Interviewer: The target is an archaeal chorismate mutase: MPLKEVRARIENLDNKILELIEQRTGLSKEVLDAKKASGLPINDVEQNKVVLDRVTNAATERGLDGESVRRVFEILIKMNIERQHELSGEGNLP

The starting binder is a nanobody, numbered sequentially along its chain: QVQLVETGGGLVQPGGSLRLSCTASGFAISLYRMTWYRQAPGKQRELVAVISSNGDKTNYTDSVRGRFTISRDNTKNMVYLQMNSLKPEDTAVYYCNVPRSNSWGQGTQVTVSS

Backbone model:
Amino acid sequence: MPLKEVRARIENLDNKILELIEQRTGLSKEVLDAKKASGLPINDVEQNKVVLDRVTNAATERGLDGESVRRVFEILIKMNIERQHELSGEGNLP
Amino acid sequence: QVQLVETGGGLVQPGGSLRLSCTASGFAISLYRMTWYRQAPGKQRELVAVISSNGDKTNYTDSVRGRFTISRDNTKNMVYLQMNSLKPEDTAVYYCNVPRSNSWGQGTQVTVSS
């Protein structure tokens, strides 16, 4: 397969990844609203740990570097946490 | 399993200094803003200092601005509070935590007495 064709396929995958990131980040408002309705705090440290352990294990099962995938999801979770702060009027440090 | 342990408190004279440490276990602090709070007897817990997740931004309550410095070391999973020019009004139990969270450590007592 020519390099140009491989690069085009990667670009298509990158666009799909961006779409999924957008959808995932967009759920920050729904998560925040559900937490407010249930009286739960924004930062659920235990649940974030559960998610990271799960994706690390799933990445390893798929033959990926678990630590690298964990770092990707850490960034995604960090983005969602900061988005929830922004939606709560805490975009700046109090 | 999630735990925050504050250390470094003690008895000091006015004008003295203390360095508080917060050790987190069971989670990575790198995902979160981190905050120091304090609670004096008979008073509500109040914000003292906050630091962004990567450490590039900080803020302080007015009564400690210029005297206290919050910092973090994400690789060691630790947060610090350097307290200089201590005053009797700073006497309190100091806690670190993730903002907007329900988990609290035992705190560390700081007593400033003349």

Where do they meet?

Designer: The nanobody covers helical target residues, including Val45, Asn48, Ile81 and Glu82, and two loop stretches, Pro41 to Asn43 and Glu90 to Pro94. All structures and effects here come from computation, not measurement. Each step makes one or more swaps in the template, meaning the best design so far.

Interviewer: How would you describe the impact of Val98Tyr, in CDR3, on binding?

Designer: Strongly negative, by prediction. Valine rests against the target's Asn43, while the tyrosine variant has no reliable placement on the target. The ring may be too large for that space.

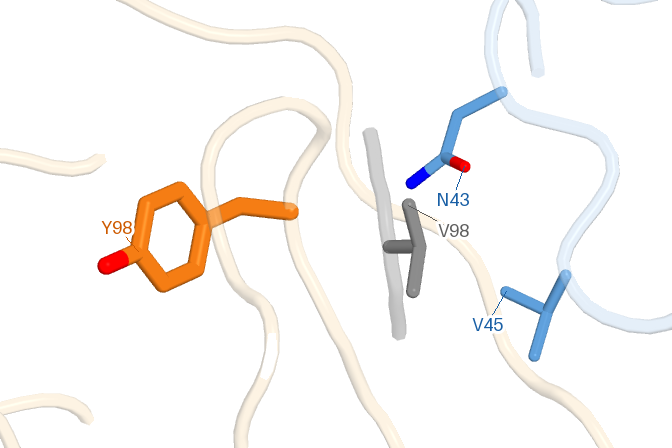
Val98Tyr beside the target's Asn43 and Val45, with the old side chain gray, the new one orange and target residues blue. In every panel, a dashed line is a polar contact in that particular model; the text goes by what most predictions agree on, which may be fewer bonds.

Interviewer: Does the nanobody bind better with Tyr32Ile, in CDR1?

Designer: No, it is predicted to bind far worse. Tyrosine lies against the target's Asn43, Val45 and Ile81 and hydrogen-bonds to Asn48. Isoleucine is shorter, with no polar group, and no convincing complex emerges.

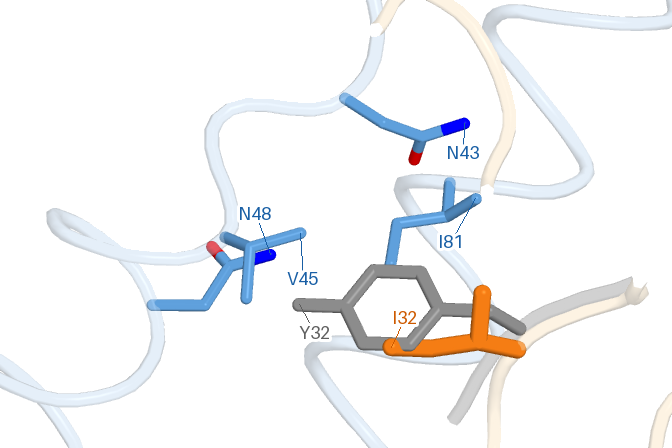
Tyr32Ile laid onto the template's pose, with the target's Asn43, Val45, Asn48 and Ile81.

Interviewer: What does Tyr32Leu do to affinity?

Designer: It sharply reduces predicted affinity, again leaving the binding position uncertain. Moving the side chain's branch point restores neither the flat ring nor the hydroxyl, so hydrophobicity alone seems insufficient.

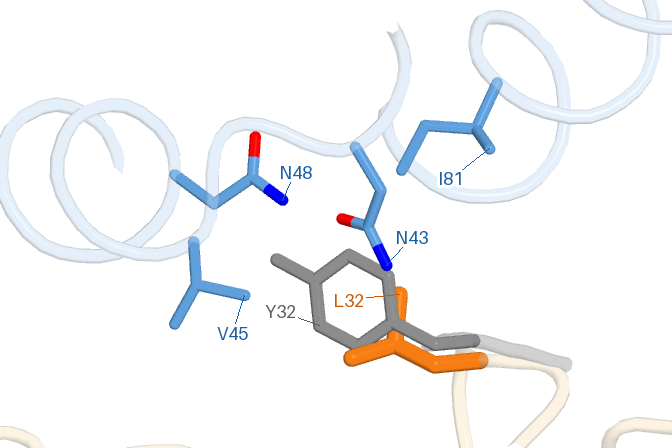
Tyr32Leu among the target's Asn43, Val45, Asn48 and Ile81.

Interviewer: True or false: the Val50Ile/Pro99Tyr variant and the template bind about equally.

Designer: False; the variant is predicted to bind far better and becomes the template. In CDR2, Ile50 touches the target's Leu93 and Pro94, as valine does. In CDR3, Tyr99 keeps proline's backbone hydrogen bond to the target's Asn43, adds packing against His85, Glu90 and Pro94, and hydrogen-bonds to Glu90. The binder's Arg100 also gains contact with His85. Tyrosine thus links both target loops, though this step cannot divide the credit between the swaps.

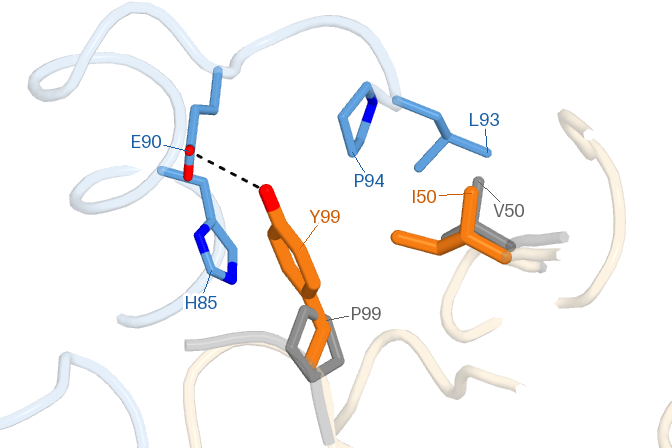
Val50Ile/Pro99Tyr with the target's His85, Glu90, Leu93 and Pro94.

Interviewer: What is the impact of Leu31Met, in CDR1?

Designer: Positive, the prediction says, so it joins the template. Leucine touches the target's Glu74 and Ile77. Methionine keeps both and also reaches Asn48 and Leu52. Its longer, flexible chain probably fits better between these helical surfaces.

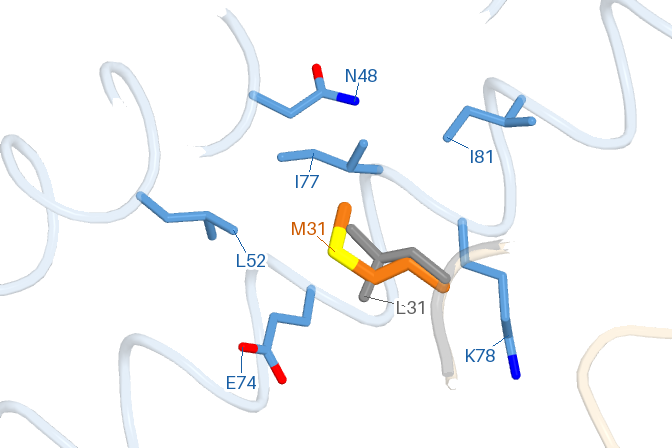
Leu31Met with the target's Asn48, Leu52, Glu74 and Ile77.

Interviewer: Is binding better with Tyr32Arg?

Designer: No, much worse in the model, which finds no dependable arrangement. Arginine has length and can donate hydrogen bonds, but it would replace an aromatic ring with a charge beside the target's nonpolar Val45 and Ile81. That is probably a poor match.

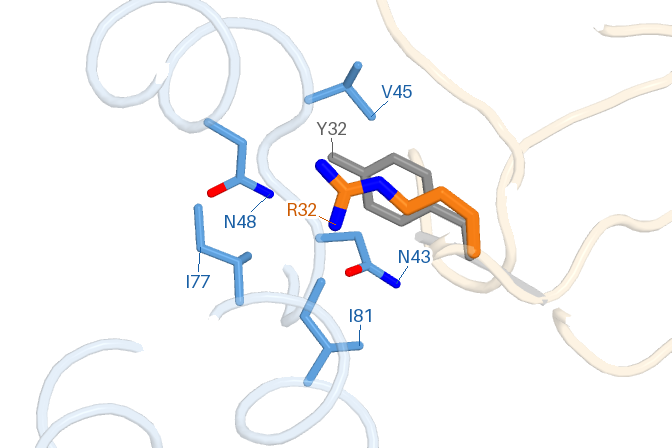
Tyr32Arg overlaid on the template's pose, near the target's Asn43, Val45, Asn48 and Ile81.

Interviewer: What does Gly26Leu, in CDR1, do to affinity?

Designer: It raises predicted affinity and is carried forward. Glycine only grazes the target's Lys49, whereas leucine packs against it, plausibly using the hydrocarbon part of the lysine. The binder's framework residue Val2 also gains contact with Lys49 and a backbone hydrogen bond to the target's Glu46.

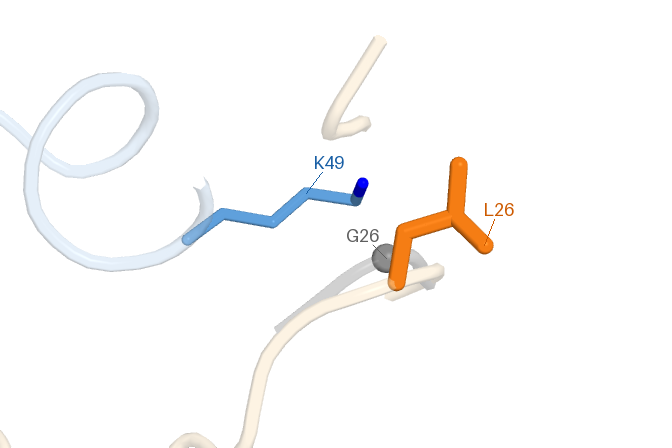
Gly26Leu next to the target's Lys49.

Interviewer: True or false: Arg100Phe, in CDR3, leaves binding about the same.

Designer: False; predicted binding is far worse. Phenylalanine keeps the backbone hydrogen bond with the target's Asn43 and the contact with His85, and adds Ile42. But arginine's salt bridge to the target's Glu90 disappears. A nonpolar ring seems a poor substitute for a polar side chain here.

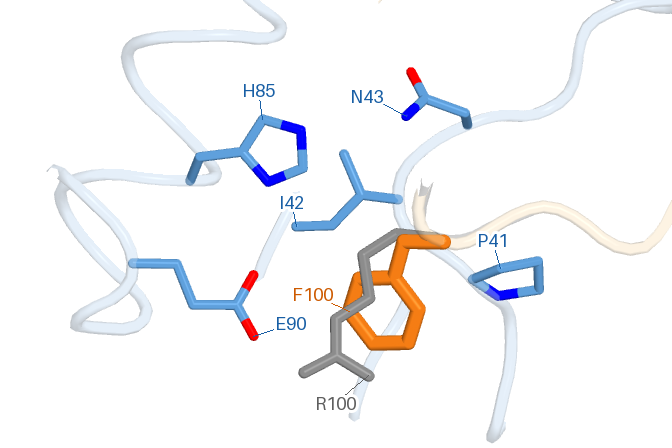
Arg100Phe with the target's Ile42, Asn43, His85 and Glu90.

Interviewer: How would you describe the impact of Arg33Phe, in CDR1?

Designer: Very negative, computationally. Arginine forms a salt bridge with the target's Glu82, hydrogen-bonds to the backbone of Glu90 and Gly91, and touches His85 and Leu93. Phenylalanine merely rests on Glu82 and Leu93, and the binder's Tyr99 loses its hold on Glu90. The binder's Ser53 picks up a hydrogen bond to Glu82, apparently too little to replace that network.

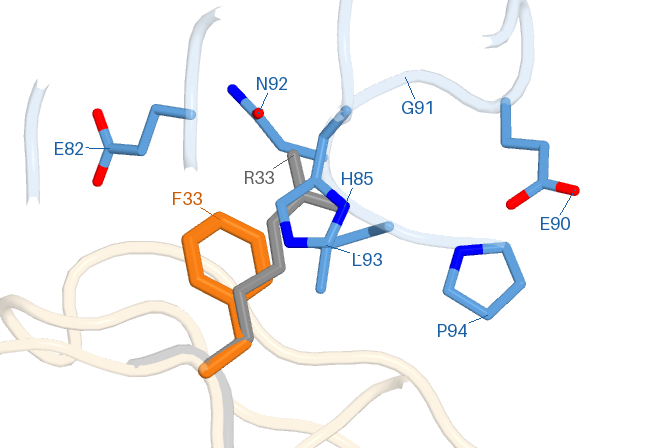
Arg33Phe with the target's Glu82, His85, Glu90, Gly91 and Leu93.

Interviewer: Does the nanobody bind better with Met31His/Ile50Phe?

Designer: No, it is expected to bind far worse, and its placement becomes unreliable. Rigid rings replace both the methionine lying among the target's Asn48, Leu52, Glu74 and Ile77 and the isoleucine against Leu93 and Pro94. Either or both could fit badly.

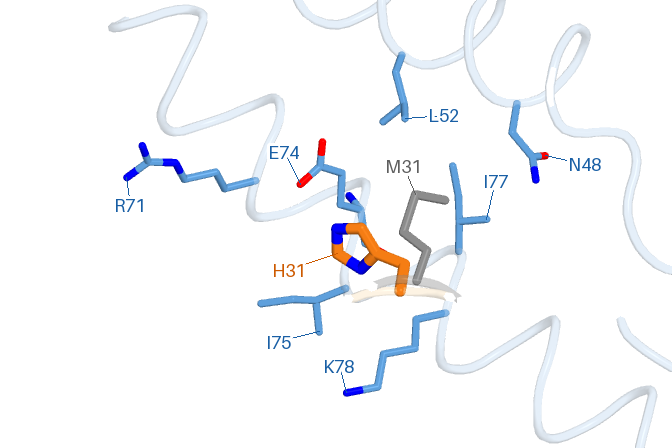
Met31His laid onto the template's pose, with the target's Asn48, Leu52, Glu74 and Ile77.

Interviewer: What does Thr58Pro, in CDR2, do to affinity?

Designer: It reduces predicted affinity. Both residues only brush the target's Leu93, so the contacts don't explain it. Proline might strain the nanobody's own backbone.

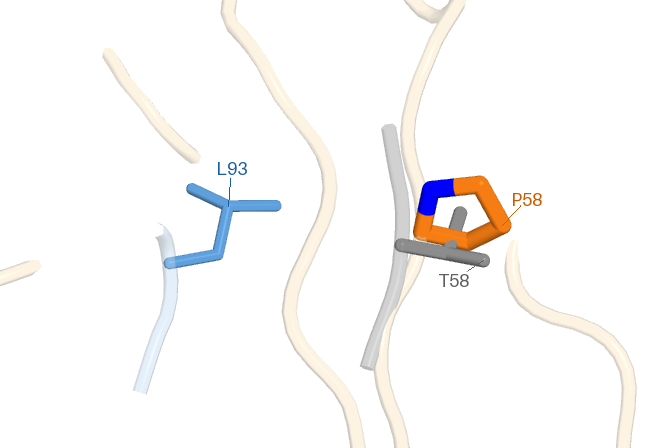
Thr58Pro near the target's Leu93.

Interviewer: True or false: the Arg100Asn variant and the template bind about equally.

Designer: False; the variant is predicted to bind better, and it is the new template. Asparagine gives up the target's Glu90 and His85 but keeps the backbone bond with Asn43. It also packs against Pro41 and Ile42 and hydrogen-bonds to Ile42's backbone. So the salt bridge is dispensable, apparently when a short polar side chain can grip this loop instead.

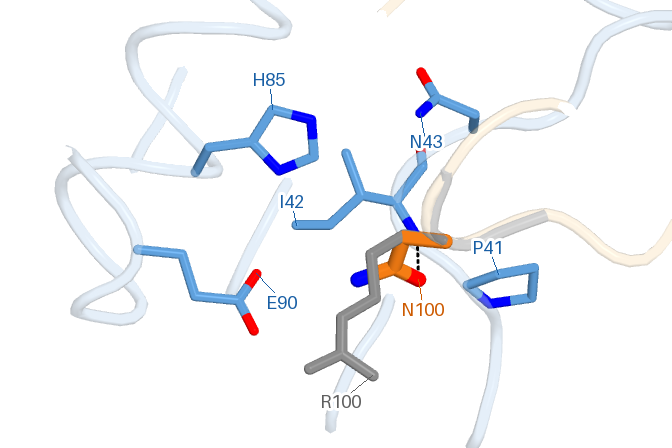
Arg100Asn with the target's Pro41, Ile42, Asn43, His85 and Glu90.

Interviewer: What impact does Tyr32Leu have on this template?

Designer: Still a strongly negative one in the prediction, with no trustworthy complex. The gains elsewhere don't appear to cover for tyrosine's packing on the target's Asn43, Val45 and Ile81 and its bond to Asn48.

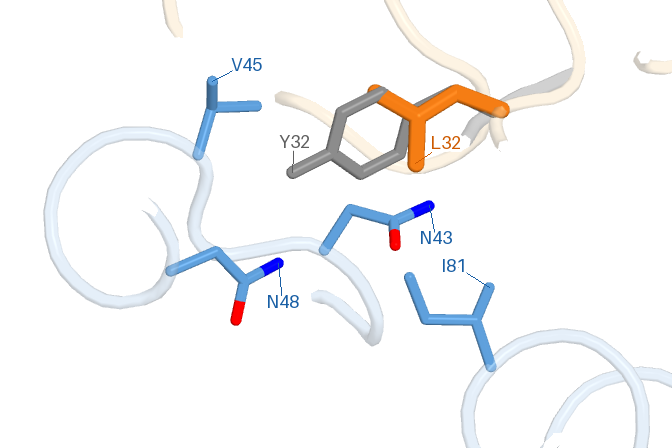
Tyr32Leu superimposed on the template's pose, with the target's Asn43, Val45, Asn48 and Ile81.

Interviewer: Is binding better with Arg33Lys/Asn100Val?

Designer: No, modelled binding is far worse. Lys33 keeps the positive charge but touches only the target's His85, losing arginine's salt bridge and backbone bonds. Val100 keeps the bond with the target's Asn43 and touches Pro41 and His85, but loses Ile42. The binder's Asn59 and Tyr99 also let go of the target's Pro94. With both positions shedding polar contacts, neither swap can be singled out.

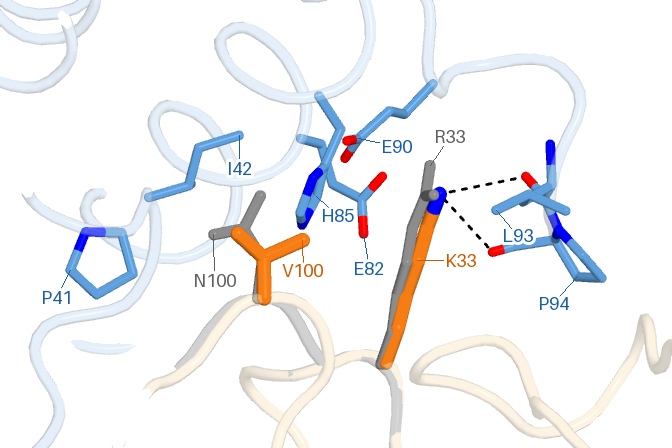
Arg33Lys/Asn100Val with the target's Pro41, Ile42, Glu82, His85, Glu90 and Pro94.

Interviewer: What does Asn100Ile alone do to affinity?

Designer: It lowers the computed affinity. Isoleucine preserves the packing on the target's Pro41 and Ile42 and the backbone bond with Asn43. Only the hydrogen bond to Ile42's backbone goes, which suggests that asparagine's amide contributes more than shape.

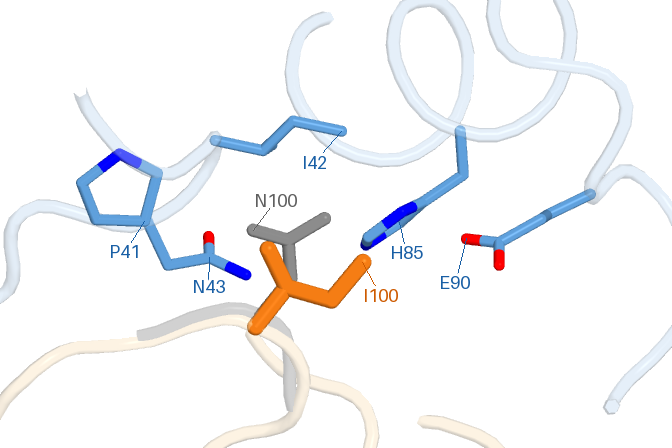
Asn100Ile with the target's Pro41, Ile42 and Asn43.

Interviewer: True or false: Ser101His, in CDR3, makes little difference to binding.

Designer: False; the variant is predicted to bind much worse. Both residues hydrogen-bond to the backbone of the target's Asn43, but histidine packs against Val45 in place of Asn43, and the binder's Asn100 loses contact with the target's Pro41. The larger ring may nudge CDR3 out of its close fit.

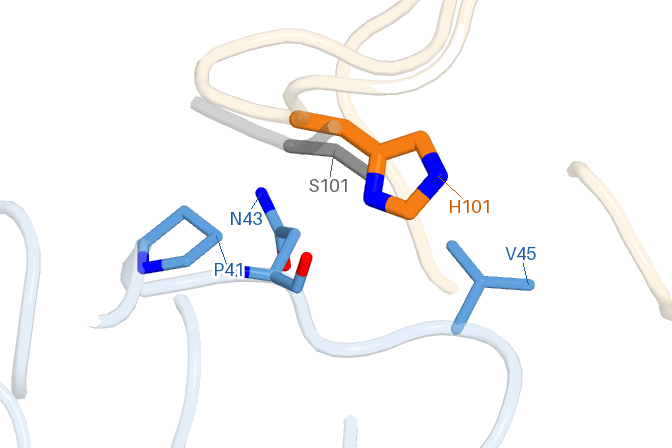
Ser101His with the target's Pro41, Asn43 and Val45.

Interviewer: How would you describe the impact of Tyr99Pro?

Designer: Strongly negative, as modelled. Restoring proline keeps the backbone bond to the target's Asn43 but forfeits the contacts with His85, Glu90 and Pro94. The binder's Asn100 loses Pro41 and its bond to Ile42, and Val2 loses Lys49. Since Ile50 stays in place, this shows that Tyr99 matters in its own right, perhaps partly by steadying the rest of the interface.

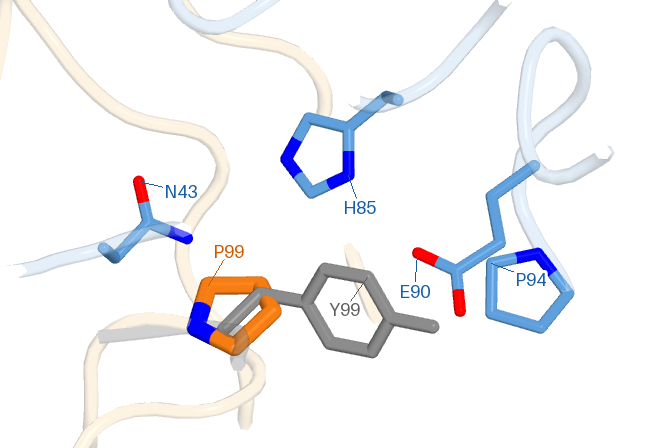
Tyr99Pro with the target's Asn43, His85, Glu90 and Pro94.

Interviewer: Does the nanobody bind better with Asn100Leu?

Designer: No, the prediction is far worse. Leucine retains only the backbone bond with the target's Asn43, losing Pro41 and Ile42 altogether. It resembles asparagine in outline, but its side chain cannot hydrogen-bond. Unlike isoleucine it also loses the packing, which may explain the larger drop.

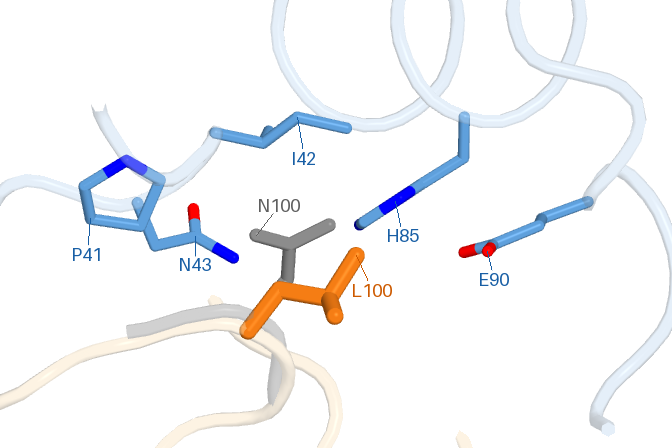
Asn100Leu with the target's Pro41, Ile42 and Asn43.

Interviewer: Which design comes out best overall?

Designer: The one carrying Gly26Leu/Leu31Met/Val50Ile/Pro99Tyr/Arg100Asn. It is predicted to bind far better than the starting nanobody, with a confidently modelled interface.

Its sequence is: QVQLVETGGGLVQPGGSLRLSCTASLFAISMYRMTWYRQAPGKQRELVAIISSNGDKTNYTDSVRGRFTISRDNTKNMVYLQMNSLKPEDTAVYYCNVYNSNSWGQGTQVTVSS

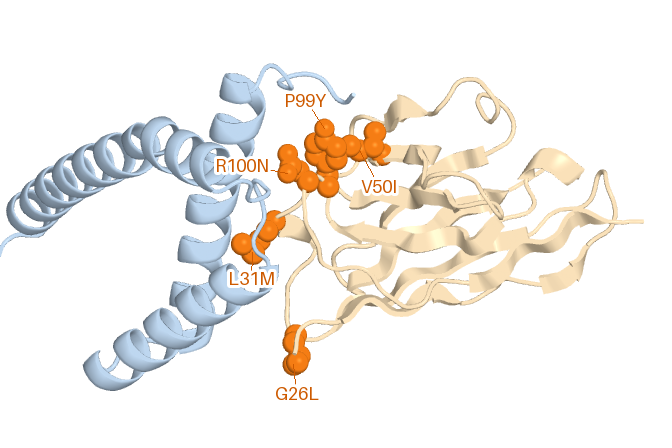
The final complex, with the target pale blue, the binder pale orange and the side chains that differ from the start as orange spheres.

Interviewer: What does this target want from a binder?

Designer: The predictions favor three side chains that combine packing with polar bonds. The binder's Tyr32 covers the target's Val45 and Ile81 while bonding to Asn48. Its Arg33 ties the target's Glu82 to the backbone of Glu90 and Gly91. Its Tyr99 spans the target's Asn43, His85, Glu90 and Pro94.

Along the target's Pro41 to Asn43 loop, they favor compact binder residues: valine at 98, and asparagine at 100 and serine at 101 to hydrogen-bond with the target's backbone. Elsewhere they favor nonpolar reach, with Met31 extending to the target's Leu52 and Leu26 meeting Lys49. The binder's Ile50 covers the target's Leu93 and Pro94, though its own benefit is unproven.

In the binder, the predictions argue against aliphatic or charged replacements for Tyr32, against giving up Arg33's polar network, and against rings at 98 or 101, nonpolar side chains at 100 and proline at 58 or 99. Added packing appears to pay when it leaves the surrounding hydrogen bonds and close fit intact.